Student: The target is a bacterial 3-hydroxyacyl-ACP dehydratase, an enzyme of fatty acid synthesis.

Its sequence: MPSQVLSLKRPVAELIPHRGSMHLVDNILWFETDRIRGEVSAIIREGGPYFGRLGFESHWLIELSAQASAAIYRMARHSPGDAPSNGYLISVRQFEMPSAREIVPGDELIIAIEFEMESTPLGQSRCEVTLEGEIVGRGELTFLLEA

The starting minibinder: MKEYLHIAIDGLRILLQKTIEKDENGNEITIIDIKLVPKSKSVNLDNLEDIDEEIEKNKDDFETEELIKIIKKKSKKFIKKKSFIFLYILLFNI

Structure prediction before any mutation:
Amino acid sequence: MPSQVLSLKRPVAELIPHRGSMHLVDNILWFETDRIRGEVSAIIREGGPYFGRLGFESHWLIELSAQASAAIYRMARHSPGDAPSNGYLISVRQFEMPSAREIVPGDELIIAIEFEMESTPLGQSRCEVTLEGEIVGRGELTFLLEA
Amino acid sequence: MKEYLHIAIDGLRILLQKTIEKDENGNEITIIDIKLVPKSKSVNLDNLEDIDEEIEKNKDDFETEELIKIIKKKSKKFIKKKSFIFLYILLFNI
């Protein structure tokens, strides 16, 4: 199948099981099936779980990246008729978070996801989170994928 | 500077490493490495020098099968506790 870049107005809630205050990402902006890659948007909410006493806690970018990875993977690999399945984050590798940019309510994060190579039952995604074009987090996540 | 955290829960072990480095301008960059391993896996915690190197070793097919068994048995607990990563990161006191 040739690669397609699809612009999609689709809520991530339809693709992953996270609900309520743990539903942290909003929309798939585009995705490709051949290379399992795309971008996901997340609006930082007032009072969201990622805020502590000193403001946004950057390690939450790992969870945002995990949810974005799951959404892109499901869009690229789910076939009609397949049972819904879970992926479990089992490792985080070299997730870099520069300290220079403050993240505040109303900010829109763009989470770029590209899965390296599928080696079932493992999937590895490279993640890059930007705010207004500036990298605020990036790293590699490994998932244990249910068949 | 590197800081390590090891937590054992429900047949699993979570290895977490926080590294702080500086970029060209002296700004801090925080680097996080996390690995989930079966509790049955032998990990030399006294000589663990770099979790990133340990993550490269975790492509062992036996370890993957053991993780699958544990996760399938415990999936409801993991979901109720949100992500183990968030719980342990929030408890990370560095």
């Amino acid at each position: 199948m040739p690669s397609q870049v699809l612009s999609l107005k689709r809520p991530v809630a339809e693709l992953i099981p996270h609900r309520g205050s743990m539903h942290l990402v909003d929309n798939i902006l585009w995705f490709e099936t051949d290379r399992i890659r795309g971008e996901v948007s997340a609006i930082i909410r007032e009072g969201g779980p990622y805020f502590g006493r000193l403001g946004f806690e950057s390690h939450w970018l790992i969870e945002l990246s995990a949810q974005a990875s799951a959404a892109i993977y499901r869009m690229a690999r789910h076939s009609p008729g397949d049972a819904p399945s879970n992926g479990y984050l089992i490792s985080v590798r070299q997730f870099e978070m520069p300290s220079a940019r403050e993240i505040v309510p109303g900010d829109e994060l763009i989470i770029a996801i590209e899965f390296e190579m599928e080696s079932t039952p493992l999937g590895q995604s490279r993640c890059e989170v930007t705010l207004e074009g500036e990298i605020v987090g990036r790293g590699e996540l490994t998932f244990l994928l249910e068949a | 500077m590197k800081e390590y955290l090891h937590i054992a829960i429900d047949g699993l072990r979570i290895l977490l490493q926080k590294t702080i480095e500086k970029d060209e301008n002296g700004n801090e960059i925080t680097i996080i490495d996390i690995k989930l391993v079966p509790k049955s896996k032998s990990v030399n915690l006294d000589n663990l020098e770099d979790i990133d190197e340990e993550i490269e070793k975790n492509k062992d097919d036996f370890e993957t099968e053991e993780l699958i068994k544990i996760i399938k048995k415990k999936s409801k607990k993991f979901i109720k506790k949100k992500s183990f990563i968030f719980l342990y990161i929030l408890l990370f006191n560095i």

Where does the binder sit?

Tutor: Its third strand pairs with the target backbone from Ile90 to Ser99, while its helices reach target residues including Tyr88, Arg93 and Leu144. All structures and binding effects here are computed, not measured.

Student: What does changing binder isoleucine 34 to valine do?

Tutor: Predicted affinity stays about level. The pose shifts, but the smaller valine keeps the backbone hydrogen bond and packing with target Val92.

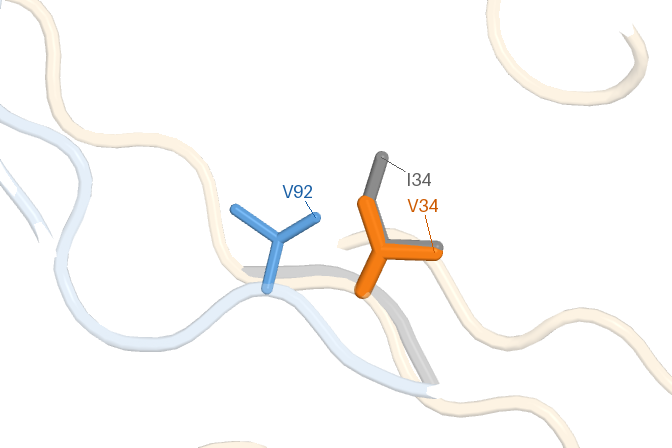
Isoleucine 34 to valine beside target Val92, with the old side chain gray, the new orange and the target blue. Here and below, any dashes link polar atoms that lie close in one sampled model; only those that persist from model to model count as bonds in the text.

Student: And phenylalanine 86 to leucine with leucine 90 to phenylalanine?

Tutor: The pair roughly matches the start in silico. Binder position 86 trades target Met22 and Trp60 for Glu63, and position 90 has no stable partner either way.

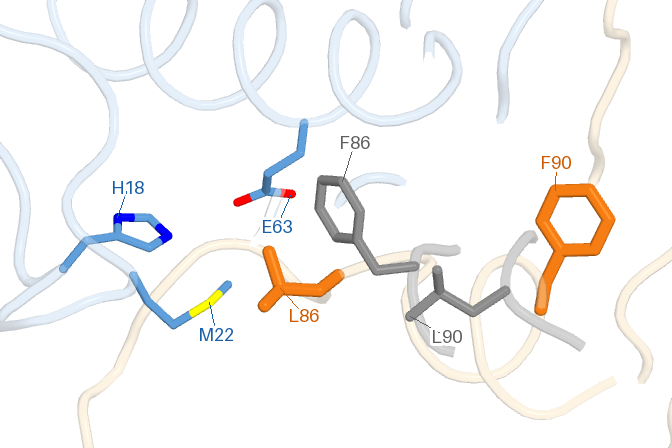
Phenylalanine 86 to leucine and leucine 90 to phenylalanine, overlaid near target His18, Met22 and Glu63.

Student: What about leucine 87 to histidine?

Tutor: Predicted affinity hardly moves. Neither side chain holds a lasting contact with the target.

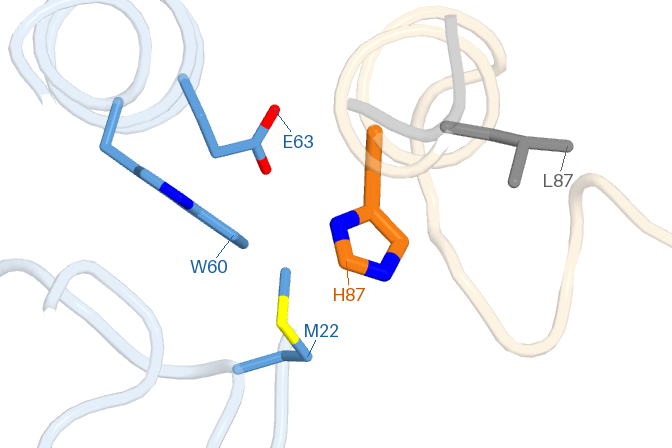
Leucine 87 to histidine, overlaid near target Met22, Trp60 and Glu63.

Student: Phenylalanine 86 to methionine?

Tutor: It is about even in silico. Methionine gives up the ring's packing against target Met22 and Trp60, suggesting that this contact contributes little.

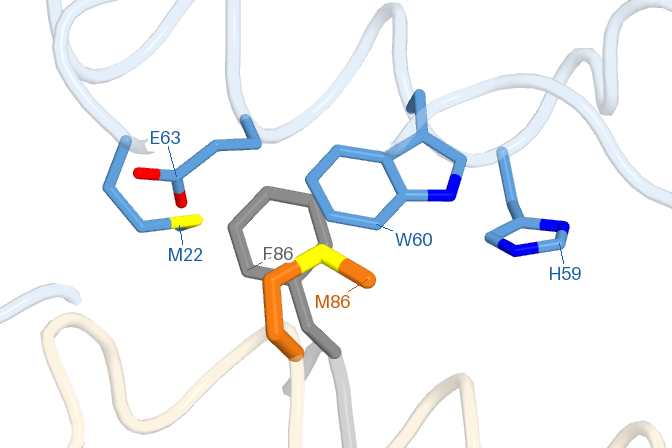
Phenylalanine 86 to methionine, with target Met22, His59, Trp60 and Glu63.

Student: How does leucine 36 to isoleucine fare?

Tutor: Predicted affinity is essentially unchanged. Both isomers lie against target Ile90 and pair with its backbone.

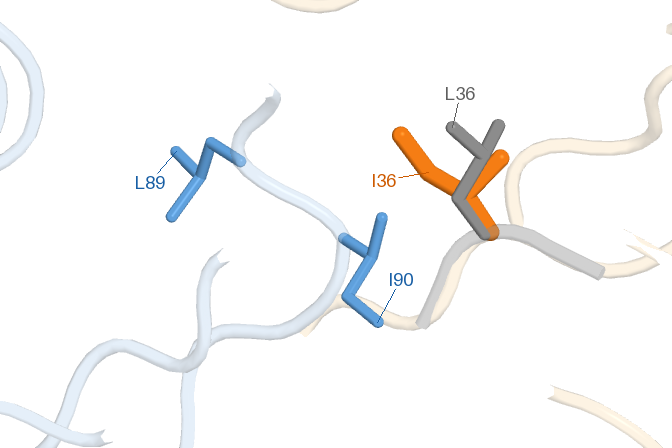
Leucine 36 to isoleucine beside target Leu89 and Ile90.

Student: This round combines aspartate 33 to glutamate with isoleucine 34 to valine. What happens?

Tutor: Predicted affinity decreases sharply. Binder Asp33 hydrogen-bonds to the backbone and side chain of target Gln94, whereas glutamate merely rests against it. Val34 keeps its contacts and is neutral alone, so the likely cause is glutamate, perhaps too long for those bonds. The salt bridge from binder Asp52 to target Arg93 also disappears.

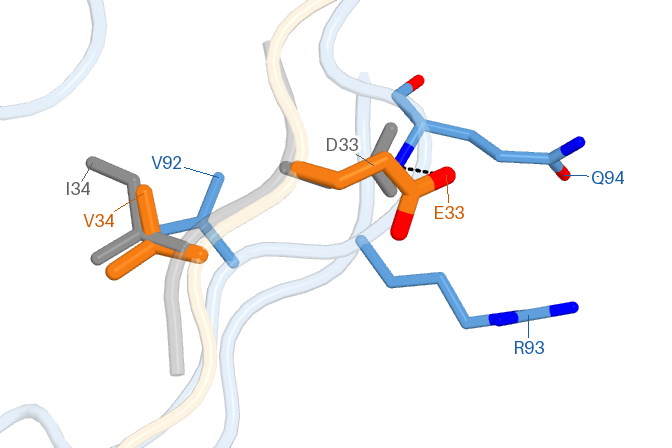
Aspartate 33 to glutamate and isoleucine 34 to valine, with target Val92, Arg93 and Gln94.

Student: And isoleucine 32 to leucine with isoleucine 71 to phenylalanine?

Tutor: In silico, it is roughly a tie. Binder Leu32 still nestles against target Ile62 and Met97, while binder Phe71 reaches beyond target Tyr88 to Ile90 and Leu144. The extra contact brings no evident benefit.

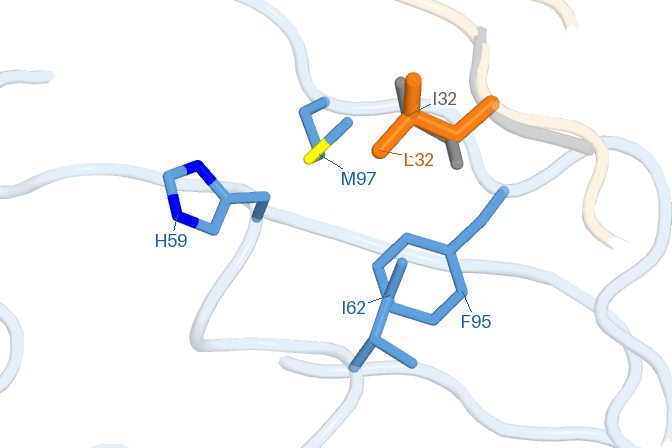
Isoleucine 32 to leucine among target His59, Ile62, Phe95 and Met97.

Student: What of leucine 36 to glutamate with isoleucine 68 to arginine?

Tutor: This variant underperforms the start by a wide margin in silico, and no reliable pose emerges. Originally, binder Leu36 covers target Ile90, and binder Ile68 covers target Pro121 and Leu144. Charges probably suit these nonpolar surfaces poorly, though neither replacement can be blamed individually.

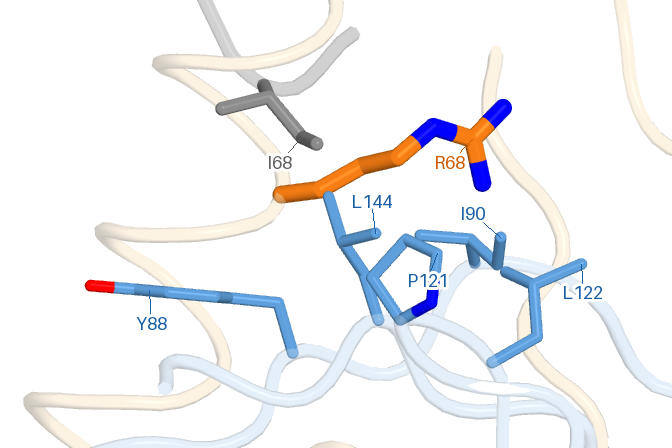
Isoleucine 68 to arginine, laid onto the earlier pose near target Pro121, Leu122 and Leu144.

Student: Leucine 90 to phenylalanine by itself?

Tutor: Predicted affinity holds steady, with neither residue engaging the target consistently. The start remains the best design so far.

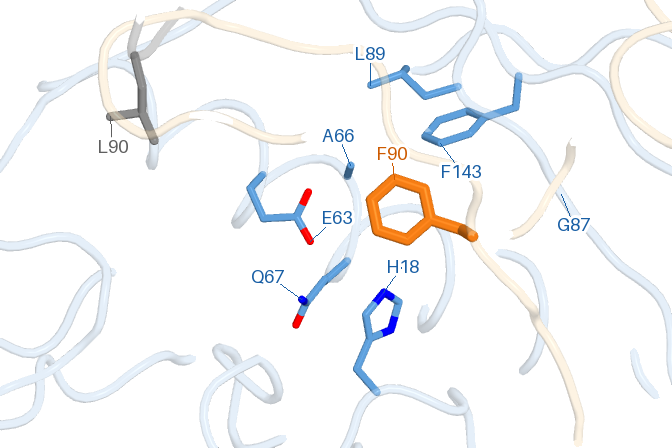
Leucine 90 to phenylalanine, overlaid near target His18, Glu63, Leu89 and Phe143.

Student: What does aspartate 33 to asparagine do?

Tutor: Predicted affinity increases, and Asn33 is carried forward. It keeps aspartate's hydrogen bonds to target Gln94, so retaining the length while shedding the charge may be what helps. Binder Ile32 gains a backbone bond to target Gln94, but neutral variants gain it too. The salt bridge from binder Asp52 to target Arg93 is lost again, so that loss alone is unlikely to explain the glutamate result.

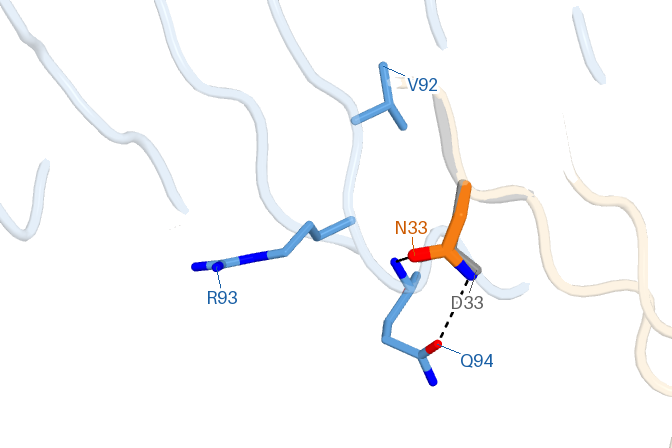
Aspartate 33 to asparagine, with target Val92, Arg93 and Gln94.

Student: And isoleucine 34 to valine on this background?

Tutor: There is little change in predicted affinity, and Ile34 stays. Valine again preserves the bonding and packing with target Val92.

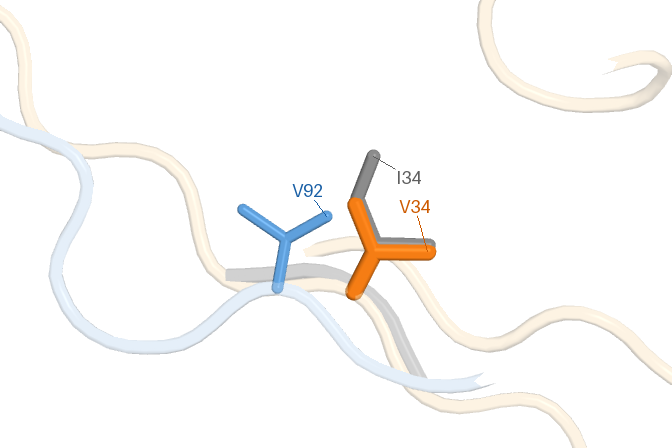
Isoleucine 34 to valine next to target Val92.

Student: How about isoleucine 29 to proline?

Tutor: It performs much like the best design so far in silico and is not kept. Proline still leans on target Glu96, although neighbouring binder Glu28 loses its backbone pairing with target Ser99. This end of the strand seems tolerant.

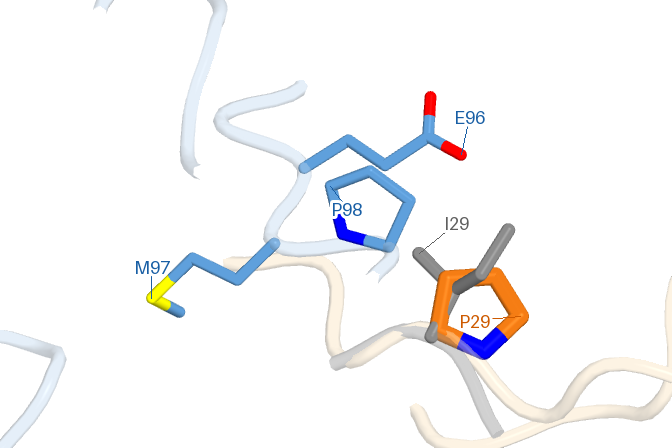
Isoleucine 29 to proline, with target Glu96, Met97 and Pro98.

Student: This round has isoleucine 71 to leucine and serine 83 to isoleucine. How does it fare?

Tutor: It outperforms the best design so far in silico, and both replacements stay. Binder Leu71 keeps the packing against target Tyr88 and adds a hydrogen bond from its own backbone. Binder Ile83 grazes target Leu89, where serine had no stable contact. As the pose shifts, binder Lys74 and Lys76 also engage target Tyr88, while some packing on target Ile62 and Ile90 is lost. A closer fit around Tyr88 may explain the gain, but the credit cannot be divided.

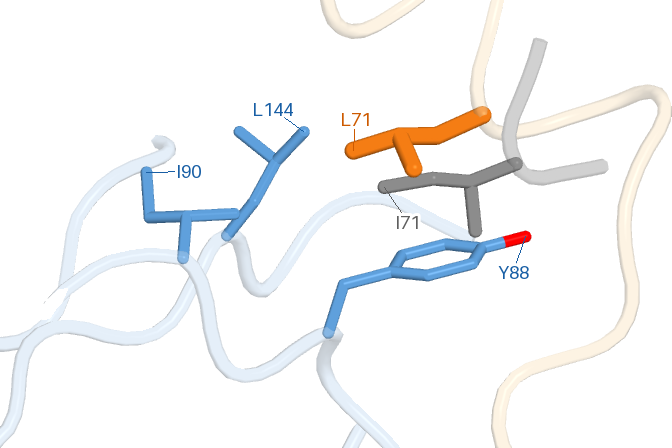
Isoleucine 71 to leucine, with target Tyr88, Ile90 and Leu144.

Student: What about isoleucine 34 to valine with isoleucine 55 to leucine?

Tutor: Predicted affinity increases, and both are carried forward. Binder Val34 holds target Val92 and adds a backbone hydrogen bond to target Ser91. Binder Leu55 brushes target Arg93, whereas Ile55 has no steady partner by this stage. Binder Lys59 leaves the like-charged target Arg93 and forms a salt bridge with target Glu116, plausibly a helpful exchange. Neither replacement appears alone on this background, so the gain belongs to the pair.

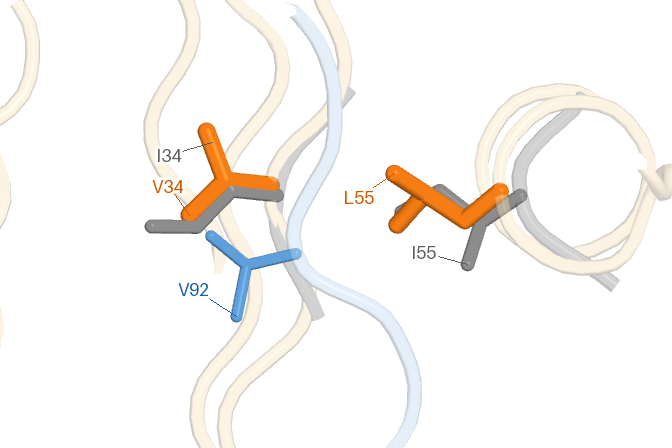
Isoleucine 34 to valine and isoleucine 55 to leucine, with target Val92.

Student: And leucine 87 to histidine now?

Tutor: It underperforms in silico, so Leu87 stays. This binder leucine now lightly touches target Ile62, and histidine does not. The pose shifts, costing binder Lys74 its bond to target Tyr88 and binder Lys76 its packing on target Asn86 and Gly87. The replacement may be neutral on the starting design because those contacts are not yet there to lose.

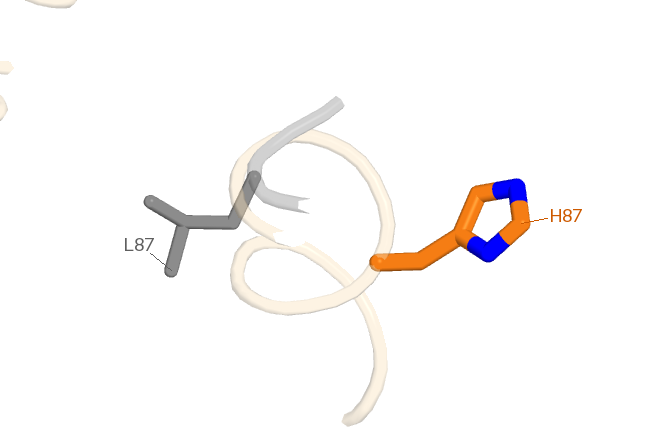
Leucine 87 to histidine, overlaid, with no target residue near enough to draw.

Student: What happens with isoleucine 68 to leucine plus leucine 87 to histidine?

Tutor: Predicted affinity decreases, and neither is kept. Binder Leu68 retains target Leu144 and adds Tyr88, but binder His87 again loses target Ile62, and binder Leu71 and Lys74 lose their backbone bonds to target Tyr88. Histidine could account for the decline, since it causes one alone.

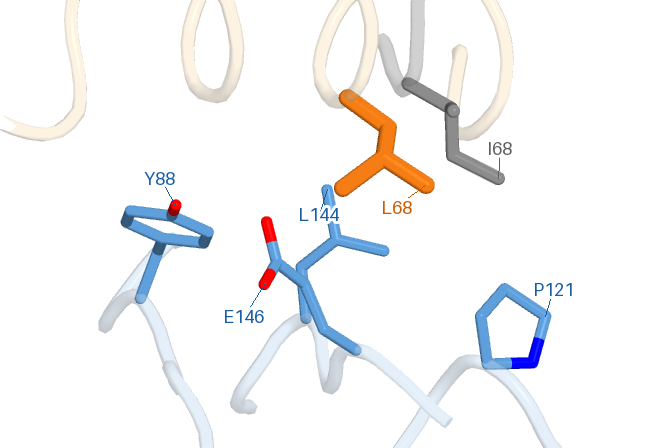
Isoleucine 68 to leucine, with target Tyr88, Pro121, Leu144 and Glu146.

Student: Which design is best overall?

Tutor: The one carrying aspartate 33 to asparagine, isoleucine 34 to valine, isoleucine 55 to leucine, isoleucine 71 to leucine and serine 83 to isoleucine. It far outperforms the start in silico, with a confidently predicted interface.

Its sequence: MKEYLHIAIDGLRILLQKTIEKDENGNEITIINVKLVPKSKSVNLDNLEDIDEELEKNKDDFETEELIKILKKKSKKFIKKKIFIFLYILLFNI

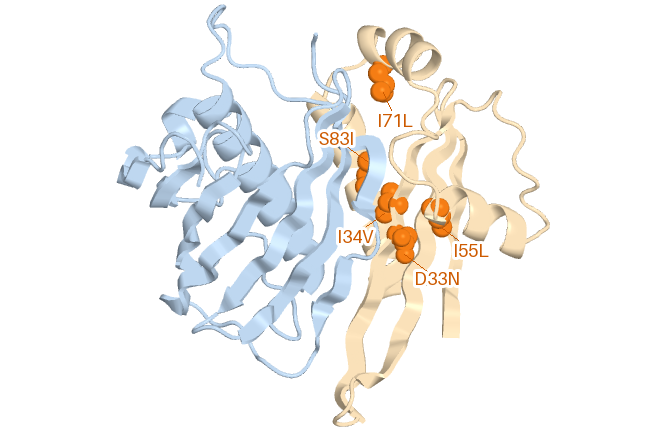
The final complex, with the target pale blue, the binder pale orange and the changed side chains as orange spheres.

Student: So what does this target want from a binder?

Tutor: The predictions favor a binder strand, residues 28 to 36, paired with the target backbone. Its nonpolar side chains at 32, 34 and 36 meet target Ile62, Val92 and Ile90, and a short, neutral amide at binder position 33 bonds to target Gln94.

Beyond the strand, they favor nonpolar binder residues: Phe62 against target Ile90 and Leu122, Ile68 against Leu144, Leu71 against Tyr88 and Ile83 against Leu89. Binder Leu55 is favored together with Val34. Binder Lys59 and Lys80 complement target Glu116 and Glu63, while binder Phe84, Tyr88 and Leu91 cover target His59.

In the binder, the predictions argue against glutamate at 33, charges at 36 and 68 together, and histidine at 87 once the contacts around target Tyr88 have formed.